# Side-chain requirements of a minibinder for a DUF507 family protein

The surface that the binder covers on its target, a bacterial DUF507 family protein, is built around a loop running between two helices, with a second loop alongside. It is rich in acidic side chains, interspersed with nonpolar ones and exposed backbone groups. The binder is a helical minibinder of 63 residues. All structures and outcomes described here come from structure prediction, and real binding may differ.

Target sequence: MRLYQKKIPVIAQEIVKRLTTEDDIETRNGPEVQLDIESVLNEYIRLEREITDKAREHLKNTGLSFEHFGRVKRAKAEERDFAMGEEGIRYMSTQMLEILMQSTHVDEIYSDDREIRSKLEAVLQKYMTLDEEIEEEVRKRLKNLEEGSSAWDIEYKKMLLRMKSKYQLE

Starting binder sequence: SASNLTRAEVLRRLRQLARRYVELPSEDERYERKEAFFARHSHALPRDEFDFVFEALARRAAQ

Backbone model:
């Protein structure tokens, strides 16, 4: 589960369109509300990158091998109350609701917090499960090869890279 | 129409309304938006509390 920076504009646009079409918010400047939402998503990527870099620096400074990276990264995230994965979706939806309430471009918010967060999270989940969907499709296309074989591993990696490039995920 | 918002949610929405209220172009539009808000949320805030809190928030927003 991953938030791709190249998908931030389309995610934010879809959020604003959904919230306005479904009468959750009132705005006279939808493009500016989109930029407010984008700022939350860009900050999330910036924080995740900073935490990643601090975890790498910690391994370097302490002489720990890379096998400890996941544990160290999780510890660094906890120090900052930063959530990743599924919990990261709730983290971001909470921040997006907050910016909608503070934005000078949002004239009124009509629906309750739970309803708005549910819609924000639905859009995030749609775009953050692309890796899992791509992996599943690749496995279907390679079902004629024995999984775990050398031929399967080679074709799997080739197909995965091709599909990620095709969908412009990086 | 009546809303499902909790008291805490109503108070957060009221802060947003107070910030935008001073930017509305006419006294009639300001009055109408304030009263529509109260009508939607009167279950969570009685009239006297609404008027008191709104005036305090609007004064703070205007400086």
């Amino acid at each position: 589960m991953r938030l791709y920076q190249k998908k931030i504009p389309v995610i934010a646009q879809e959020i604003v369109k959904r919230l306005t079409t479904e009468d959750d918010i009132e705005t006279r400047n939808g493009p500016e509300v989109q930029l407010d939402i984008e700022s939350v998503l860009n900050e999330y990527i910036r924080l995740e990158r900073e935490i990643t870099d601090k975890a790498r620096e910690h391994l370097k400074n302490t002489g720990l091998s890379f096998e400890h990276f996941g544990r160290v990264k999780r510890a660094k995230a906890e120090e900052r109350d930063f959530a990743m994965g599924e919990e990261g979706i709730r983290y971001m939806s909470t921040q997006m609701l907050e910016i909608l309430m503070q934005s000078t471009h949002v004239d009124e918010i009509y629906s309750d917090d739970r309803e708005i967060r549910s819609k924000l999270e639905a859009v995030l989940q749609k775009y953050m499960t692309l890796d899992e969907e791509i992996e599943e499709e690749v496995r279907k296309r390679l079902k004629n090869l024995e999984e775990g074989s050398s031929a399967w591993d080679i074709e799997y990696k080739k197909m995965l890279l091709r599909m990620k490039s095709k969908y412009q995920l990086e | 129409s009546a809303s499902n918002l909790t008291r805490a949610e109503v108070l957060r929405r009221l802060r947003q309304l107070a910030r935008r209220y001073v930017e509305l172009p006419s006294e009639d539009e300001r009055y109408e938006r304030k009263e529509a808000f109260f009508a939607r949320h009167s279950h969570a805030l009685p009239r006297d509390e609404f008027d008191f809190v709104f005036e305090a928030l609007a004064r703070r927003a205007a400086q």

In the starting model, the binder's first helix lies along the target from M101 to D113. Binder R12 and R13 form salt bridges with target D113, Q16 hydrogen-bonds to the target backbone, and R20 pairs with target D107. From the binder's second helix, R33 and R40 reach target E108. Each variant is made from the best design so far and compared with it, and all mutations are in the binder.

## 1. Q16→D

The mutation Q16→D is predicted to hurt binding. In the first helix, Q16 hydrogen-bonds to the backbone of target L100, V106 and I109 and packs against M101 and I109. With aspartate, the complex cannot be modelled reliably. This shorter side chain cannot donate hydrogen bonds to backbone carbonyls, and its negative charge probably suits the acidic surroundings poorly. The starting design is retained.

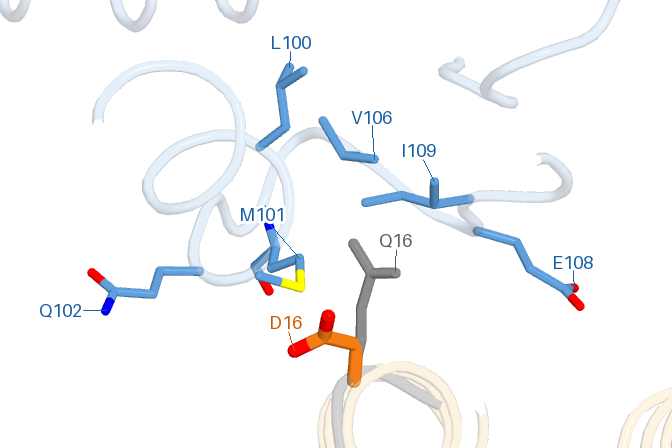
Q16→D overlaid on the earlier pose near target L100, M101, V106 and I109, with the old side chain gray, the new one orange and target residues blue. In every panel, a dashed line is a polar contact in that particular model; the text follows the consensus of the predictions, so the two can differ.

## 2. Q16→H and R20→V

Applied together, Q16→H and R20→V are predicted to benefit binding. H16 hydrogen-bonds to the backbone of target M101 and V106 and packs against both, as well as I109. One turn along the helix, V20 still rests on target T104 but gives up arginine's hydrogen bond to that residue's backbone and its salt bridge with D107.

Removing R20 also takes a positive charge away from target R28, which now pairs with binder E29, although binder R33 comes close to it too. Binder R12 loses its packing on target M101, and R13 its hydrogen bond to the I109 backbone. Either the fit of histidine or the rearranged charges could account for the gain. Both mutations are carried forward.

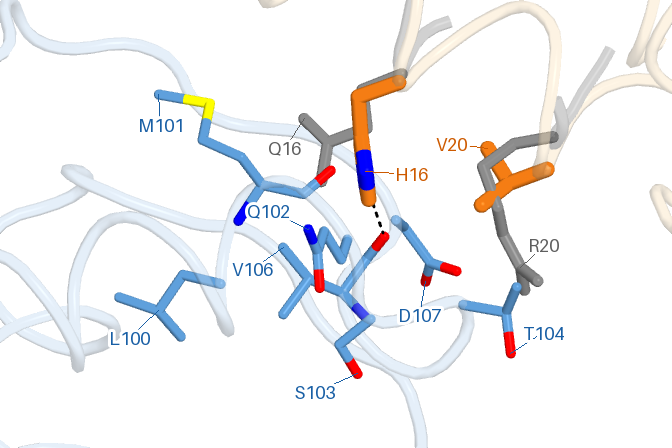
Q16→H and R20→V beside target M101, T104, V106 and D107.

## 3. E9→D and E29→D

The variant carrying E9→D and E29→D is classed as reducing predicted affinity. In the first helix, E9 packs against target D112 and D113 and hydrogen-bonds to the D113 backbone, despite sharing their charge. D9 keeps only an unfavorable proximity to D113. In the second helix, D29 loses the salt bridge with target R28.

Both side chains are one methylene shorter, so lost reach is a plausible cause at either site. New contacts from binder R19 to target Q102 and from R33 to the D107 backbone do not compensate, and neither mutation is kept.

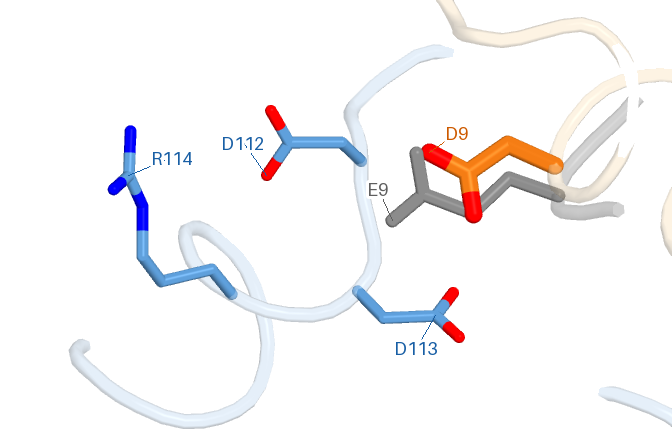
E9→D next to target D112, D113 and R114.

## 4. F37→Y

Predicted binding strength for the F37→Y variant is far lower than for the best design so far. F37, in the second helix, only grazes target E108, yet adding a hydroxyl leaves no dependable model of the complex. So slight a contact does not explain the result; the hydroxyl may crowd E108 or disturb the binder's own packing. F37 stays.

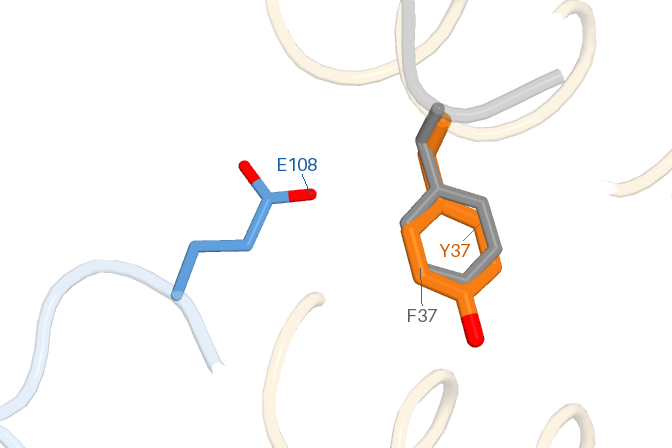
F37→Y beside target E108.

## 5. L5→E, E9→H and H16→Y

The combination of L5→E, E9→H and H16→Y is expected to leave the binder much less able to bind, and its position on the target becomes uncertain. L5, in the N-terminal loop, packs against target D112, where glutamate would bring like charges together. Histidine replaces the E9 side chain that holds the D113 backbone, and tyrosine may be too large for the place H16 occupies between target M101 and V106. Any of these could be responsible, and all are discarded.

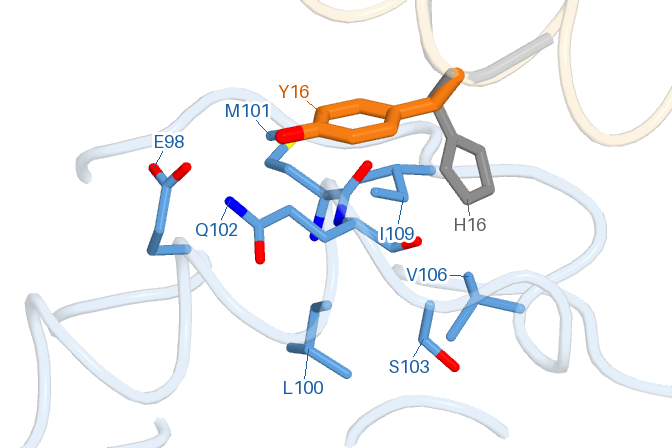
H16→Y overlaid on the earlier pose near target M101, V106 and I109.

## 6. N4→S, R19→A and A58→V

With N4→S, R19→A and A58→V in place, the target is predicted to be engaged better than by the best design so far. In the N-terminal loop, S4 hydrogen-bonds to target D112, whereas asparagine has no lasting contact. In the first helix, A19 gives up arginine's hydrogen bond to the target M101 backbone and only brushes T104, on which R19 packs. Position 58, in the third helix, makes no stable target contact with either residue.

Elsewhere, binder L5 gains packing on target S111, R12 on M101 and V20 on D107. The serine hydroxyl may help anchor the loop, but its contribution cannot be separated from the others. All three mutations are carried forward.

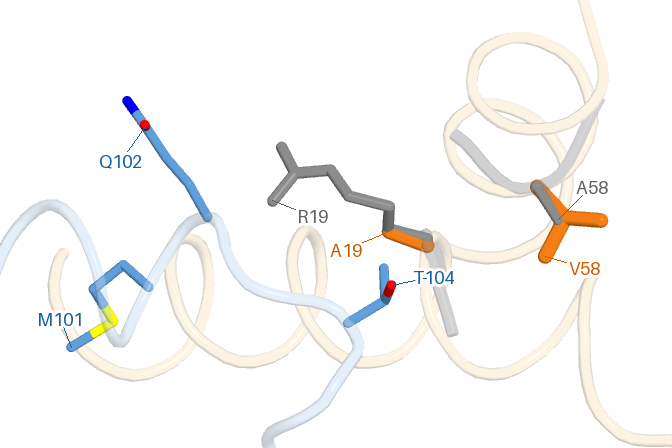
R19→A and A58→V, shown with target M101, Q102 and T104.

## 7. F37→V

The mutation F37→V is predicted to hurt binding severely. It removes the ring that lightly touches target E108, and no reliable bound arrangement emerges. Since both a smaller side chain and the more polar tyrosine fare badly, phenylalanine may provide a precise fit that supports the second helix, although the target contacts cannot establish this. The mutation is rejected.

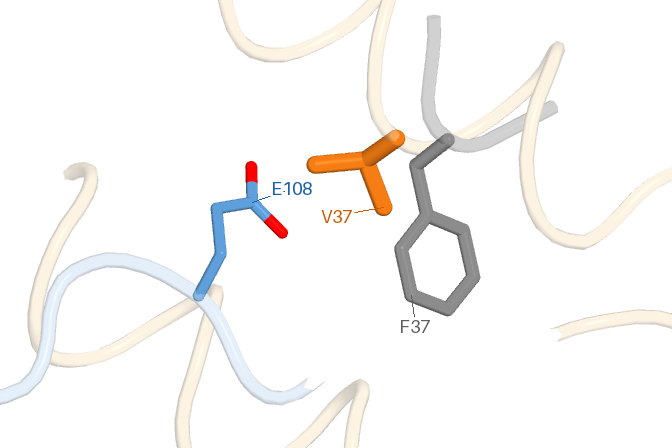
F37→V beside target E108.

## 8. R33→L

Applied to this binder, R33→L is predicted to be highly detrimental. From the second helix, R33 forms salt bridges with target E26 and E108, linking the two loops of the site. Leucine can make neither, and the binder has no well-defined placement. These bridges apparently outweigh any repulsion between R33 and the nearby target R28, so arginine is retained.

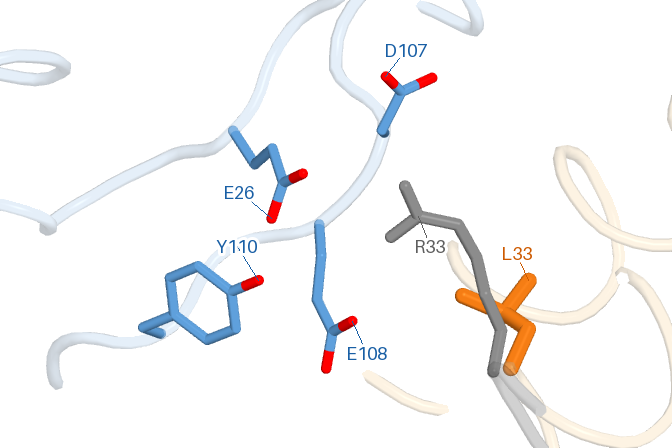
R33→L among target E26, D107, E108 and Y110.

## 9. E9→Q, V20→A and R33→S

The variant combining E9→Q, V20→A and R33→S is classed as strongly reducing predicted affinity, and yields no trustworthy complex. Glutamine neutralizes the side chain beside target D112 and D113, alanine shrinks the one packed on T104 and D107, and serine cannot form salt bridges with E26 and E108. Given the result with leucine, losing R33 may be sufficient, so little can be concluded about the other mutations. None is kept.

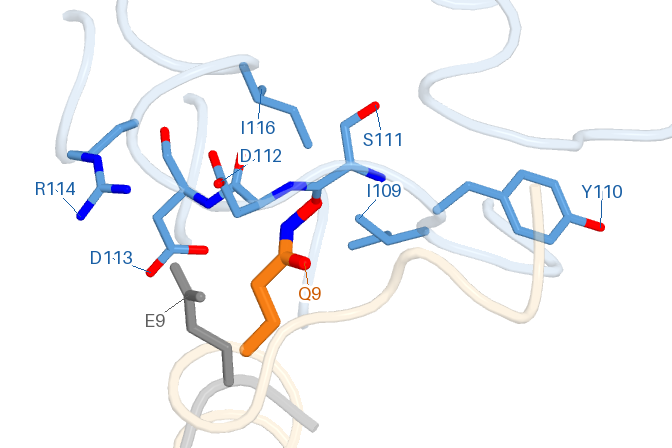
E9→Q near target S111, D112, D113 and R114.

## 10. L5→A

Binding strength for the L5→A variant is predicted to be far below that of the best design so far. L5 packs against target S111 and D112, and trimming it to a methyl group leaves the docking unresolved. Although it lies in a loop and faces polar residues, leucine seems to supply bulk that seats this end of the binder. L5 stays.

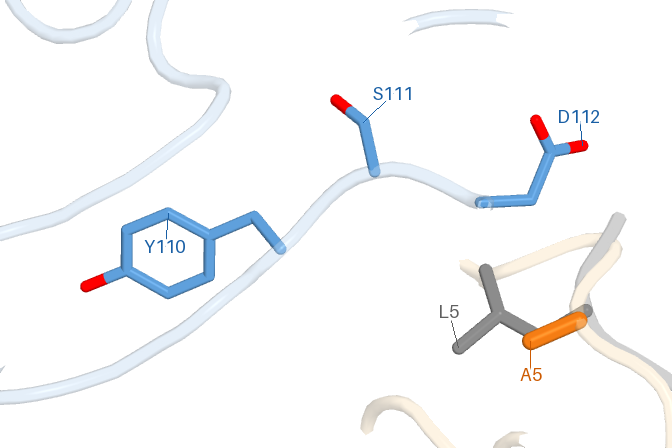
L5→A next to target Y110, S111 and D112.

## 11. V20→R, R40→E and P46→R

Together, V20→R, R40→E and P46→R are expected to leave the binder far less able to bind, with no credible model of the complex. R40, in the second helix, pairs with target E108 and packs on Y110, so glutamate would turn attraction into repulsion. This is the most obvious suspect, but V20→R also restores a long, charged side chain by target T104 and D107. P46 has no stable target contact, though replacing it could alter its loop. The variant is set aside.

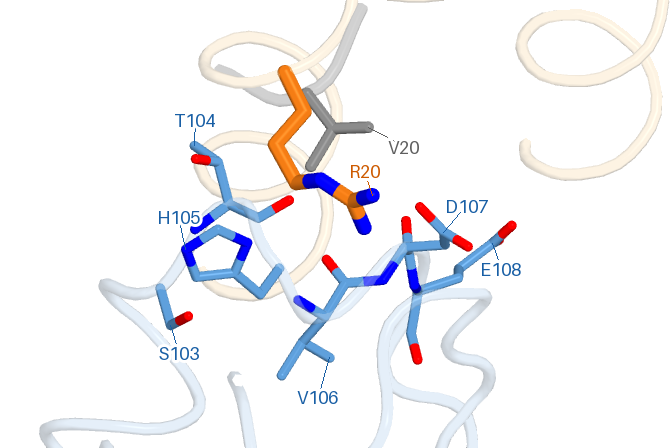
V20→R overlaid on the earlier pose near target T104, V106 and D107.

## 12. S1→P, L5→V and R33→L

With S1→P, L5→V and R33→L in place, modelled engagement of the target is much worse, and the binder cannot be placed with confidence. The terminal S1 only skims target Y110 and E115, while valine shortens the side chain resting on S111 and D112. R33→L, which removes the salt bridges to target E26 and E108, is already damaging alone, and the accompanying mutations do not rescue it. All are dropped.

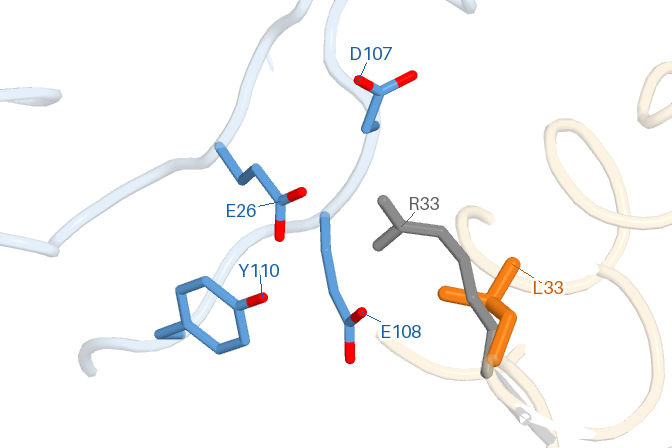
R33→L overlaid on the earlier pose near target E26, D107 and E108.

## 13. E9→L and R40→F

The pair E9→L and R40→F is predicted to hurt binding greatly, leaving no reliable pose. Leucine cannot reproduce the hydrogen bond from E9 to the target D113 backbone. Phenylalanine might still pack against target Y110, but cannot replace the salt bridge with E108. Both trade polar interactions for nonpolar bulk on a charged surface, and either could explain the loss. Neither is adopted.

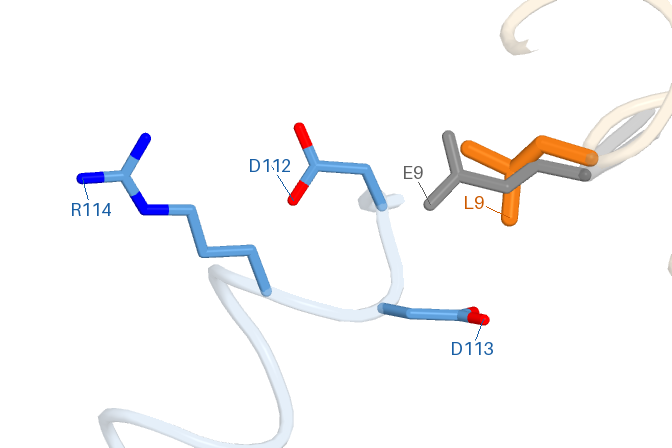
E9→L overlaid on the earlier pose near target D112, D113 and R114.

## 14. E9→K

On its own, E9→K is predicted to be very detrimental to binding. Lysine might seem a natural partner for target D112 and D113, yet the complex is no longer modelled convincingly. Unlike glutamate, lysine cannot accept a hydrogen bond from a backbone amide, and it adds positive charge near binder R12 and R13. The fit of E9 to the D113 backbone thus appears to matter more than simple charge complementarity, and glutamate is retained.

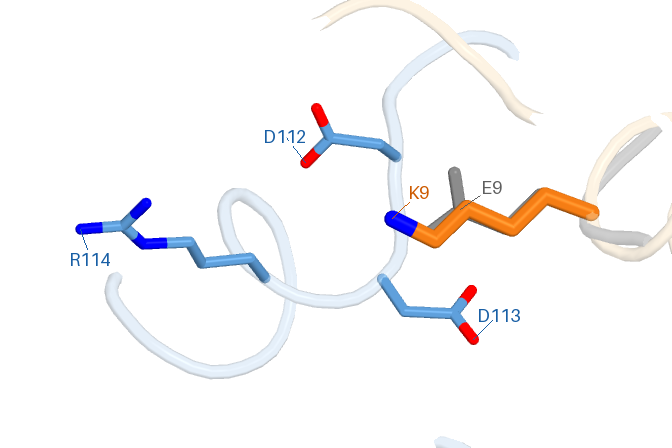
E9→K overlaid on the earlier pose near target D112, D113 and R114.

## 15. E9→L and R12→F

The variant with E9→L and R12→F is classed as sharply reducing predicted affinity, with no settled binding mode. In the first helix, R12 forms salt bridges with target E98 and D113 and packs on M101. Phenylalanine could plausibly cover the methionine but cannot pair with the acids, while leucine again removes the hydrogen bond to the D113 backbone. The effects cannot be separated, and both mutations are rejected.

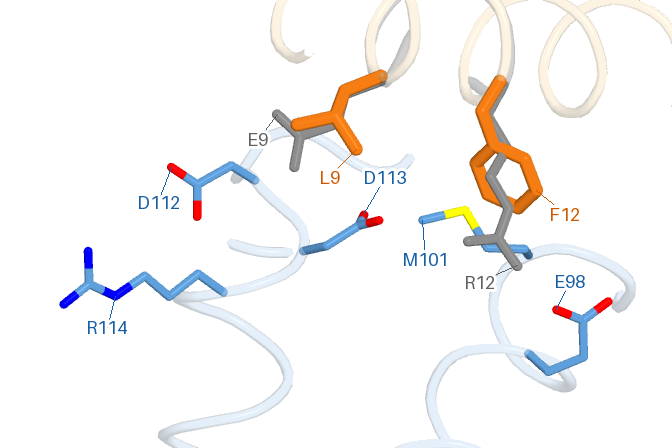
E9→L and R12→F overlaid on the earlier pose near target E98, M101, D112 and D113.

## 16. L24→F

Predicted binding strength for the L24→F variant is higher than for the best design so far. In the loop after the first helix, L24 has only a glancing contact with target R28, whereas F24 packs against target D107. Binder L17 also gains packing on target E108, while V20 loses its contact with D107 and E23 its contact with T104. The larger ring probably fills this edge of the interface better and shifts its neighbors. The mutation is carried forward.

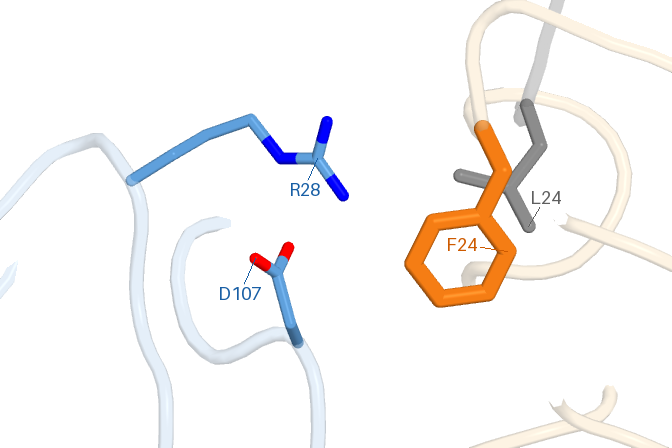
L24→F near target R28 and D107.

## 17. H16→E and R33→L

The mutations H16→E and R33→L are expected to leave the binder much less able to bind, and no dependable complex is obtained. Glutamate replaces a ring that hydrogen-bonds to the backbone of target M101 and V106 and packs on V106 and I109. Like aspartate, it is probably a poor partner for backbone carbonyls. However, the loss of the R33 salt bridges to target E26 and E108 could explain the outcome by itself. Neither mutation is kept.

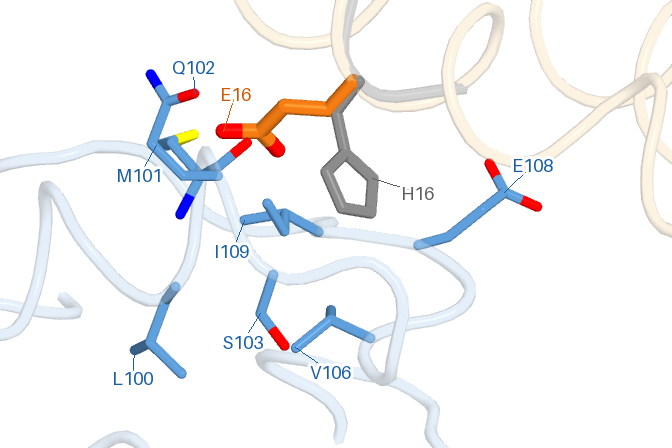
H16→E overlaid on the earlier pose near target M101, V106 and I109.

## The final design and what the target favors

The best design overall is variant 16, which carries N4→S, Q16→H, R19→A, R20→V, L24→F and A58→V. It is predicted to bind far better than the starting design, and its interface is modelled with confidence.

Final binder sequence: SASSLTRAEVLRRLRHLAAVYVEFPSEDERYERKEAFFARHSHALPRDEFDFVFEALVRRAAQ

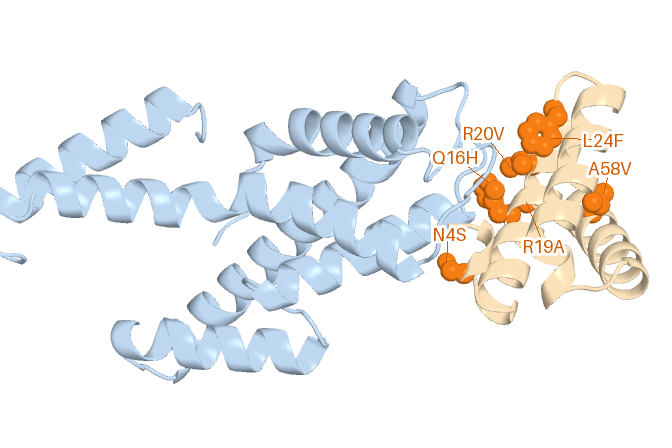
The whole final complex, with the target pale blue, the binder pale orange and the side chains that differ from the start as orange spheres.

The predictions favor a binder that meets the target's acidic residues with arginines: R12 and R13 at target D113, R33 between E26 and E108, and R40 at E108 and Y110. The evidence is most direct for R33, the only one mutated alone. Positive charge is not favored everywhere, since position 9 does best as a glutamate that reaches the target D113 backbone, and binder E29 pairs with target R28.

At position 16, the models favor a neutral hydrogen-bond donor that can also pack against target V106 and I109, with histidine in the best design. Nonpolar side chains complete the interface: L5 on target S111 and D112, L17 on E108, V20 on T104 and F24 on D107. Binder S4 adds a hydrogen bond to target D112, although its benefit is not isolated.

The predictions argue against an acid at position 16, lysine at position 9, leucine at position 33 and trimming L5 to alanine. They also favor leaving F37 intact, even though it makes little direct contact with the target.